The target was a response regulator receiver protein from Nitrosopumilus.

Target sequence: MAITAIVAEDDEANLELFSEILELNNVTILSKVVNGKEAVDSFESQRPDIVFLDIMMPDFDGLYALENIRKIDPSAKVVMVTADTSSESEAILEKLQPNAVIHKPYEVSTITHIIEDKLDLKIQSN

Starting antibody Fv, numbered sequentially along each chain: VH: QVQLVQSGAEVKKPGASVKVSCKAFGYTFTRYGIHWVRQAPGQGLEWVGWISHNGRSTNYAQKFQGRVTMTRDTSISTAYMELSRLRSDDTAVYYCARFDWGLLTRAIWGQGTMVTVSS VL: DIQMTQSPSSVSASVGDRVTIACRASESVSIYLNWYQQRPGKAPQLLIYAADLLASGVPSRFSGSGSGTDFTLTINSLQPEDFATYYCQQSFDERYTFGGGTKLEIK

Modelled complex:
Amino acid sequence: MAITAIVAEDDEANLELFSEILELNNVTILSKVVNGKEAVDSFESQRPDIVFLDIMMPDFDGLYALENIRKIDPSAKVVMVTADTSSESEAILEKLQPNAVIHKPYEVSTITHIIEDKLDLKIQSN
Amino acid sequence: QVQLVQSGAEVKKPGASVKVSCKAFGYTFTRYGIHWVRQAPGQGLEWVGWISHNGRSTNYAQKFQGRVTMTRDTSISTAYMELSRLRSDDTAVYYCARFDWGLLTRAIWGQGTMVTVSS
Amino acid sequence: DIQMTQSPSSVSASVGDRVTIACRASESVSIYLNWYQQRPGKAPQLLIYAADLLASGVPSRFSGSGSGTDFTLTINSLQPEDFATYYCQQSFDERYTFGGGTKLEIK
Repeated sequence: MAITAIVAEDDEANLELFSEILELNNVTILSKVVNGKEAVDSFESQRPDIVFLDIMMPDFDGLYALENIRKIDPSAKVVMVTADTSSESEAILEKLQPNAVIHKPYEVSTITHIIEDKLDLKIQSN
Repeated sequence: QVQLVQSGAEVKKPGASVKVSCKAFGYTFTRYGIHWVRQAPGQGLEWVGWISHNGRSTNYAQKFQGRVTMTRDTSISTAYMELSRLRSDDTAVYYCARFDWGLLTRAIWGQGTMVTVSS
Repeated sequence: DIQMTQSPSSVSASVGDRVTIACRASESVSIYLNWYQQRPGKAPQLLIYAADLLASGVPSRFSGSGSGTDFTLTINSLQPEDFATYYCQQSFDERYTFGGGTKLEIK
């Protein structure tokens, strides 16, 4: 059975690249969204196995989405994907404790490692 | 330098409207929404509302619904707040602010615009 | 709207004193509670974000604590420049509501 995901990223090129990597690794993407509010709405309606969130999105960011998704489902598996290395972001991520953080630029092996080893989900072989 | 610069003080009569401008410098205006906060003399801070980064969404505090309109013009990096049917208790300093992150970790405030409503 | 209740509304204190200000949210705001200092005639300035993280340049005599609905700002060893008005603000949702303020006056 395929793993399902939502991907939230406001940069079109980054959104498409990350989504392609997930699809090539047999992850079914239920929605590609461009802000944190759309991520929360999609999570509520679709209940994916994983949510991948960029932190920096206009208006409703990835931190907004993390907190509001966990209000809906405290056991939700949320992975942050970010280029932001500021001390402010690191301090907030330490408090909020997402399931994993992927820093850009990333390697595909980091993504698959997180899914299988940190989230305990099984990626199907091609 | 990141800053928000607001239009000058206004004196209005009851029943009139006022439009306050807020021009952004030193950052990509279209990446962030703009909030408006007011403060009556001797009183606390009161959130008035917000306009999204692209201007397609607004959200107003309930007491201002129907009287406030927030807009933005991306060609000149400027946000606006218009308050109509002014009353004396609308006398306040009106601030625009950019709050980073939807959950706020930093704040950039304009210098404030005094709006005085008197007969 | 998430309502923010701040107490006390004012406090008189002397230089060197320790002061504690409370803020209560009508529903959980997680850690998304910010504290501002405002001097007369000036825009508010961020003091603390995420409940207990000091903004850049803020002296260590300021500290914050709390999560969920109950939050506290503490000022140790008051200095003359600390006599100002303090506001809490929630930033959990897009409707960034403020507390009523606490005026800190010199005794």

None of these binders was made or assayed, and all structures and effects on binding are predictions.

## Variant 1: heavy W50I + heavy G102H + light A50E

The combination heavy W50I + heavy G102H + light A50E was predicted to be severely damaging. In the starting design, heavy Trp50 lay against target Asp59 and Phe60, heavy Gly102 made a backbone hydrogen bond to target Asp61, and light Ala50 grazed target Ile92 and Lys95. The variant could not be placed reliably on the target, and no single mutation could be blamed.

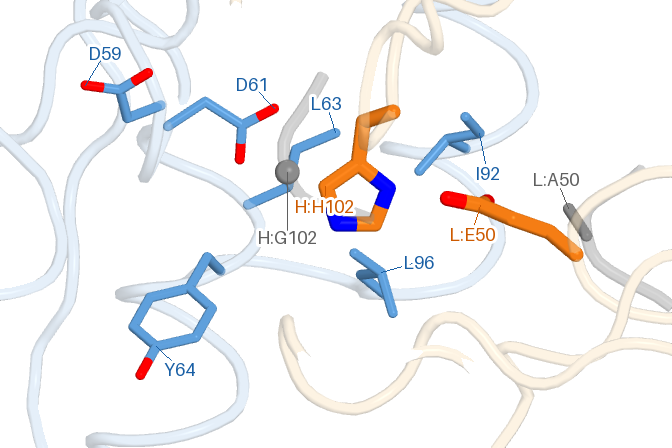
Heavy G102H and light A50E are overlaid on the parent pose near target Asp61, Leu63 and Ile92, with old side chains gray, new ones orange and target residues blue. Here and below, any dashes link polar atoms that lie close in one sampled model; the text follows the consensus of the predictions, so the two can differ.

## Variant 2: heavy S52H

Heavy S52H alone was expected to hurt binding greatly. The small serine had just reached target Asp59, and no dependable pose emerged with histidine. A bulky ring may not fit beside this target loop.

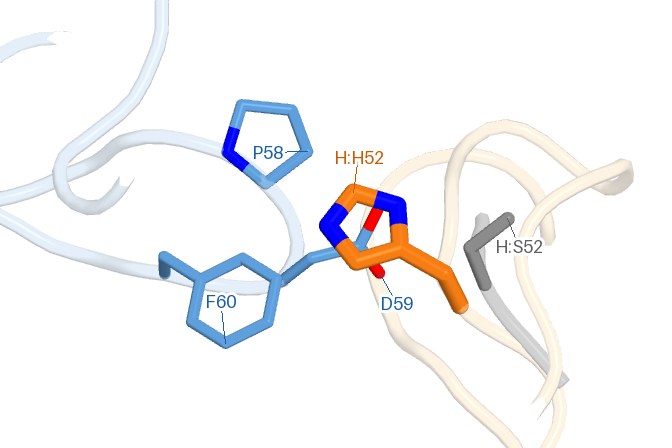
Heavy S52H is overlaid on the parent pose beside target Pro58, Asp59 and Phe60.

## Variant 3: heavy G33R + heavy H53N + light E94F

Together, heavy G33R + heavy H53N + light E94F were predicted to diminish binding. Heavy Arg33 hydrogen-bonded to the backbone of target Asp59, light Phe94 reached target Tyr64 as well as Phe60, and heavy Arg106 gained a salt bridge to target Asp84. However, heavy Asn53 lacked the histidine's hydrogen bonds to target Asp59, and heavy Trp50 lost its packing against target Phe60. These losses may have outweighed the gains.

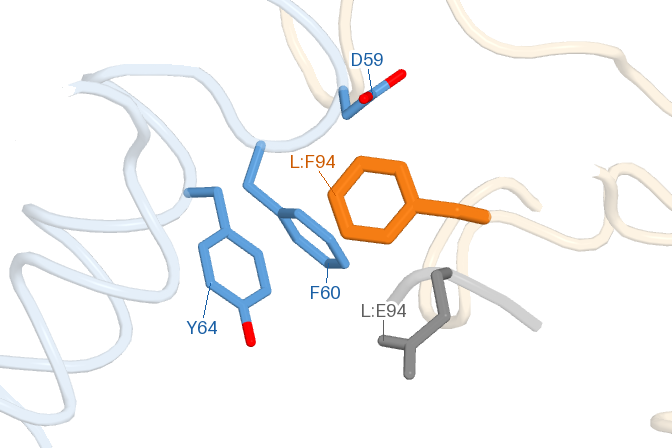
Light E94F is shown with target Asp59, Phe60 and Tyr64.

## Variant 4: light Y32W

Light Y32W, in CDR-L1, was predicted to be advantageous. Tyrosine had rested against target Glu67, and tryptophan kept that contact while extending to target Leu63, Ile92 and Leu96. The larger ring probably buried more of the hydrophobic patch formed by these helical residues. This variant became the parent sequence.

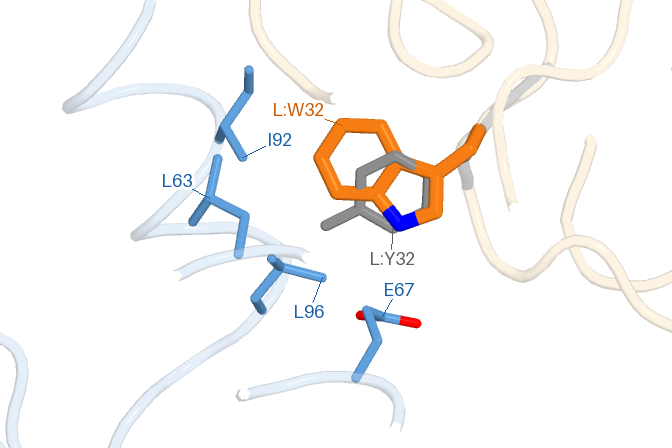
Light Y32W is shown among target Leu63, Glu67, Ile92 and Leu96.

## Variant 5: heavy W50Y + S52R + L103F

A large loss of binding was predicted for heavy W50Y + S52R + L103F. Heavy Tyr50 only skimmed target Asp59 and Phe60, where tryptophan had fitted closely, and heavy Arg52 now lay against both. Heavy Phe103 replaced the leucine's loose contacts with packing against target Ile55, Met56, Leu63 and Ser89. As in the first two variants, disturbing heavy position 50 or 52 was a plausible cause, though neither was isolated here.

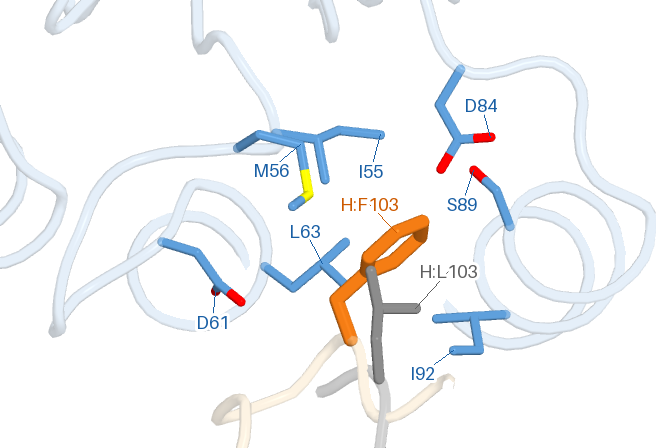
Heavy L103F is shown with target Ile55, Met56, Leu63 and Ser89.

## Variant 6: heavy W101I

In CDR-H3, heavy W101I was predicted to be tolerated. Tryptophan had lain against target Asp61, Leu63 and Tyr64, whereas isoleucine merely brushed target Asp59, Asp61 and Tyr64. The ring's contacts apparently brought little net benefit, but with no gain the parent sequence was kept.

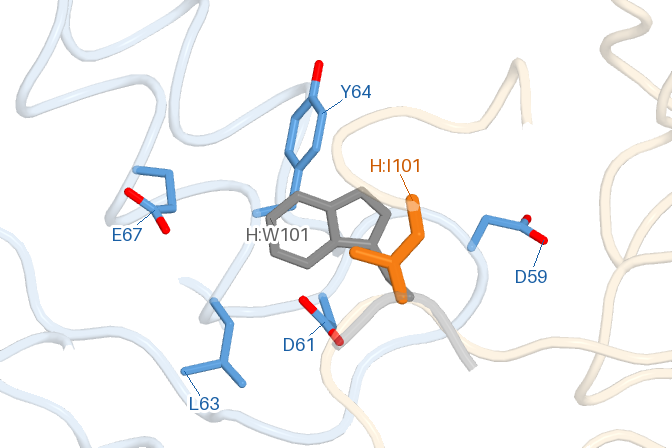
Heavy W101I is shown near target Asp61, Leu63 and Tyr64.

## Variant 7: heavy W101V

Heavy W101V was expected neither to help nor to hurt. Valine made only marginal contact with target Asp59 and Asp61, again suggesting that the tryptophan's broader packing was dispensable. The mutation was not retained.

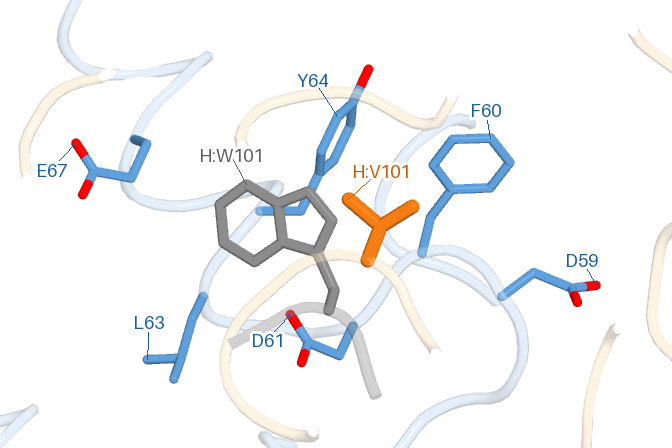
Heavy W101V is shown near target Asp59, Asp61 and Tyr64.

## Variant 8: heavy R31A

Predicted binding was essentially unchanged by heavy R31A, in CDR-H1. Alanine gave up a salt bridge to target Asp10 and most of the contact with target Pro58. The ion pair may have done little more than repay the cost of removing water from its charges. The parent sequence stood.

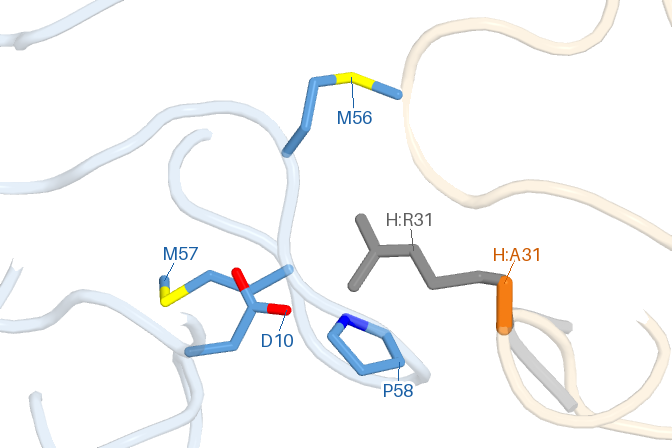
Heavy R31A is shown with target Asp10 and Pro58.

## Variant 9: heavy R31Y + G102A + R106K

Heavy R31Y + G102A + R106K was predicted to be tolerated, and was not carried forward. Heavy Tyr31 lacked the salt bridge to target Asp10, heavy Ala102 firmed up a faint contact with target Leu63, and heavy Lys106 lost the arginine's slight touch on target Met56. These effects were either small or cancelled one another.

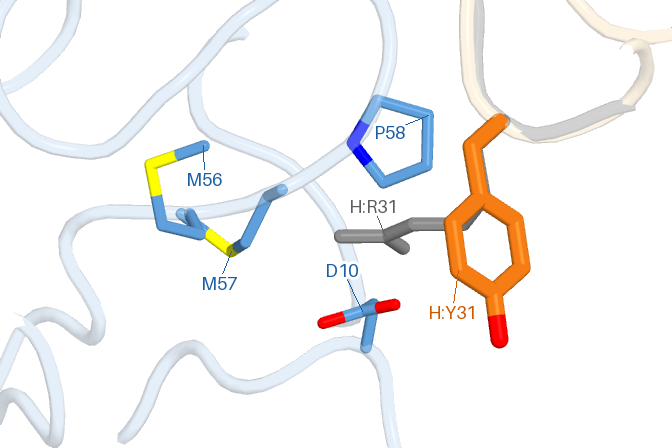
Heavy R31Y is shown with target Asp10, Met56 and Pro58.

## Variant 10: heavy R106Y

Heavy R106Y was expected to hurt. Arginine had only grazed target Met56, and tyrosine made no lasting contact, so the site itself explained little. Elsewhere, heavy Trp101 shifted from target Leu63 and Tyr64 to Met56, Met57 and Pro58, which suggested an indirect effect on how CDR-H3 was seated.

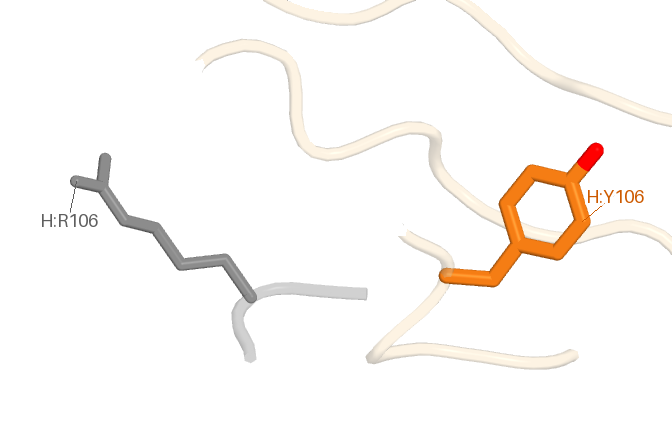
Heavy R106Y is shown with the parent overlaid on the variant's pose and no target residue close enough to draw.

## Variant 11: heavy L103P

The mutation heavy L103P was predicted to boost binding. Leucine had loosely touched target Met56, Asp84, Glu88, Ser89 and Ile92, and proline was similarly loose against target Leu63 and Ile92. The contacts therefore did not explain the gain, although proline may have stiffened CDR-H3 in a suitable shape. It joined light Y32W in the parent sequence.

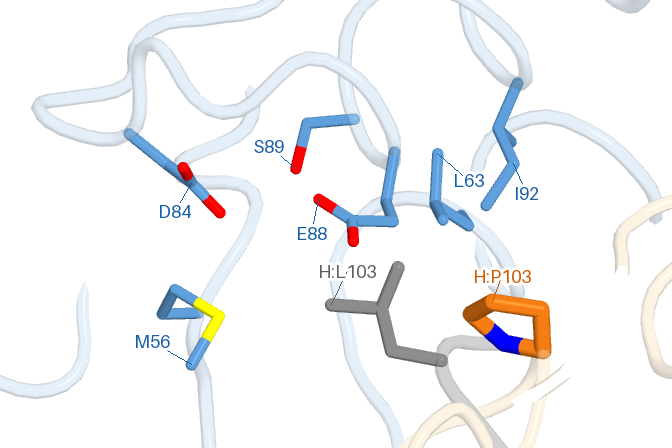
Heavy L103P is shown with target Met56, Leu63, Ser89 and Ile92.

## Variant 12: heavy G102D

Heavy G102D was predicted to be neutral and was not adopted. In this parent sequence, glycine only brushed target Asp61 and Leu63, and aspartate made no persistent contact. Its charge may have stayed far enough from target Asp61 to avoid repulsion.

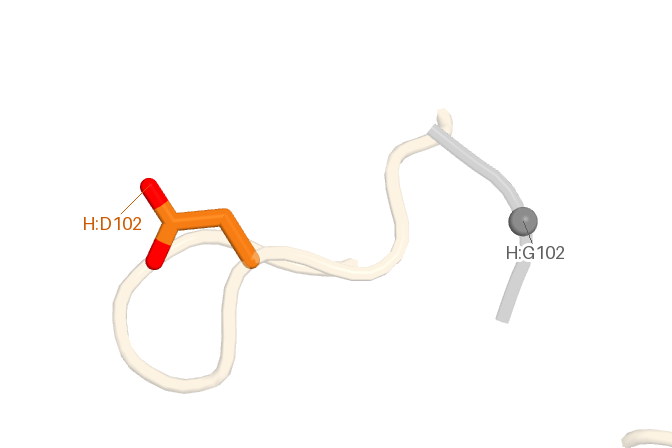
Heavy G102D is shown with the parent superimposed on the variant's pose and no target residue within drawing range.

## Variant 13: heavy G33S + light A55E + light F92R

Heavy G33S + light A55E + light F92R was expected to help. In CDR-L3, light Phe92 had rested on target Glu67 and Lys71, whereas arginine hydrogen-bonded to target Asn68, despite lying near the like charge of Lys71. Heavy Ser33, like glycine, scarcely reached target Asp59, and light position 55 had no stable contact before or after. Light Leu53 also lost its packing against target Ala91. The new hydrogen bond may have contributed, but no mutation was isolated, and all three entered the parent sequence.

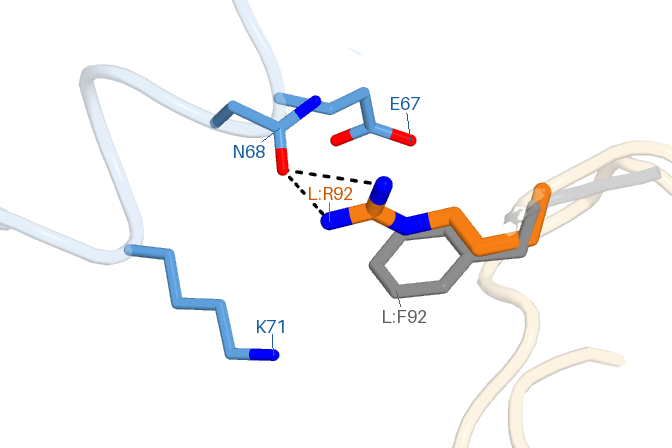
Light F92R is shown with target Glu67, Asn68 and Lys71.

## Variant 14: heavy R56G + S57N + W101I

Heavy R56G + S57N + W101I was predicted to diminish binding sharply. Heavy positions 56 and 57 had no stable target contact in either sequence, while heavy Ile101 lay against target Met57 and Pro58 instead of Asp61. Heavy Ser33 gained a hydrogen bond to target Asp59, but heavy Pro103 lost its packing against target Ser89, and light Glu94 its salt bridge to target Lys37. Because heavy W101I had been tolerated earlier, the cause may have been a reshaped CDR-H2 or the altered context of the isoleucine.

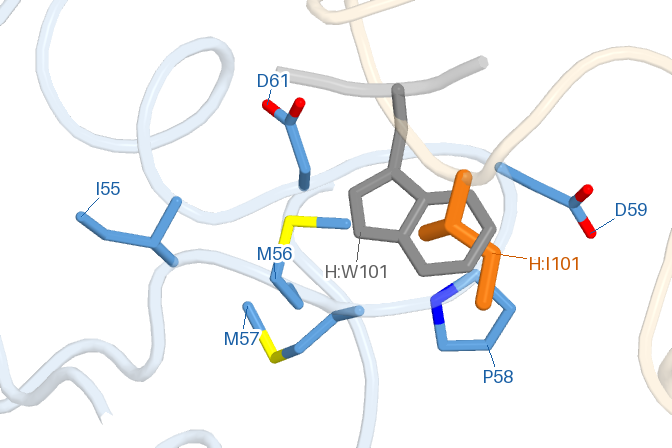
Heavy W101I is shown with target Met57, Pro58 and Asp61.

## The resulting design

The best design was variant 13, which carried heavy G33S + L103P and light Y32W + A55E + F92R and was predicted to bind far better than the start.

Final sequence: VH: QVQLVQSGAEVKKPGASVKVSCKAFGYTFTRYSIHWVRQAPGQGLEWVGWISHNGRSTNYAQKFQGRVTMTRDTSISTAYMELSRLRSDDTAVYYCARFDWGPLTRAIWGQGTMVTVSS VL: DIQMTQSPSSVSASVGDRVTIACRASESVSIWLNWYQQRPGKAPQLLIYAADLLESGVPSRFSGSGSGTDFTLTINSLQPEDFATYYCQQSRDERYTFGGGTKLEIK

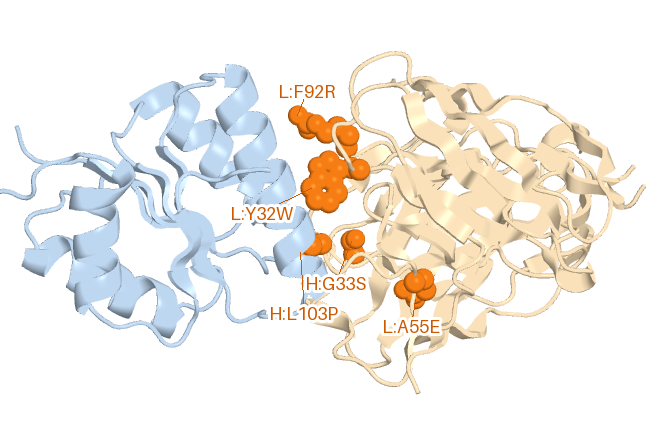
The whole final complex is shown with the target pale blue, the binder pale orange and side chains differing from the start as orange spheres.

On the target's helices, the predictions favored a large aromatic at light position 32, where tryptophan finally covered target Leu63 and Leu96 and hydrogen-bonded to Glu67. They also favored proline at heavy 103, which in the final complex lay against target Ile55, Leu63 and Ser89. Light Ile31, Ala50 and Leu53 added nonpolar contact around target Ile92. Polar pairs, none examined singly, linked light Asp52, Arg92 and Glu94 to target Lys95, Asn68 and Lys37, respectively.

At the target loop from Pro58 to Phe60, the predictions favored leaving CDR-H2 intact, with heavy Trp50 for packing, heavy His53 for hydrogen bonding to target Asp59, and a small residue at heavy 52. Heavy positions 31, 101 and 102 each tolerated single substitutions. The changes to avoid were bulk at heavy 52, tyrosine at heavy 106 and, less certainly, mutation of heavy 56 and 57. Added contacts elsewhere did not rescue variants that loosened the hold of heavy Trp50 or His53 on this loop.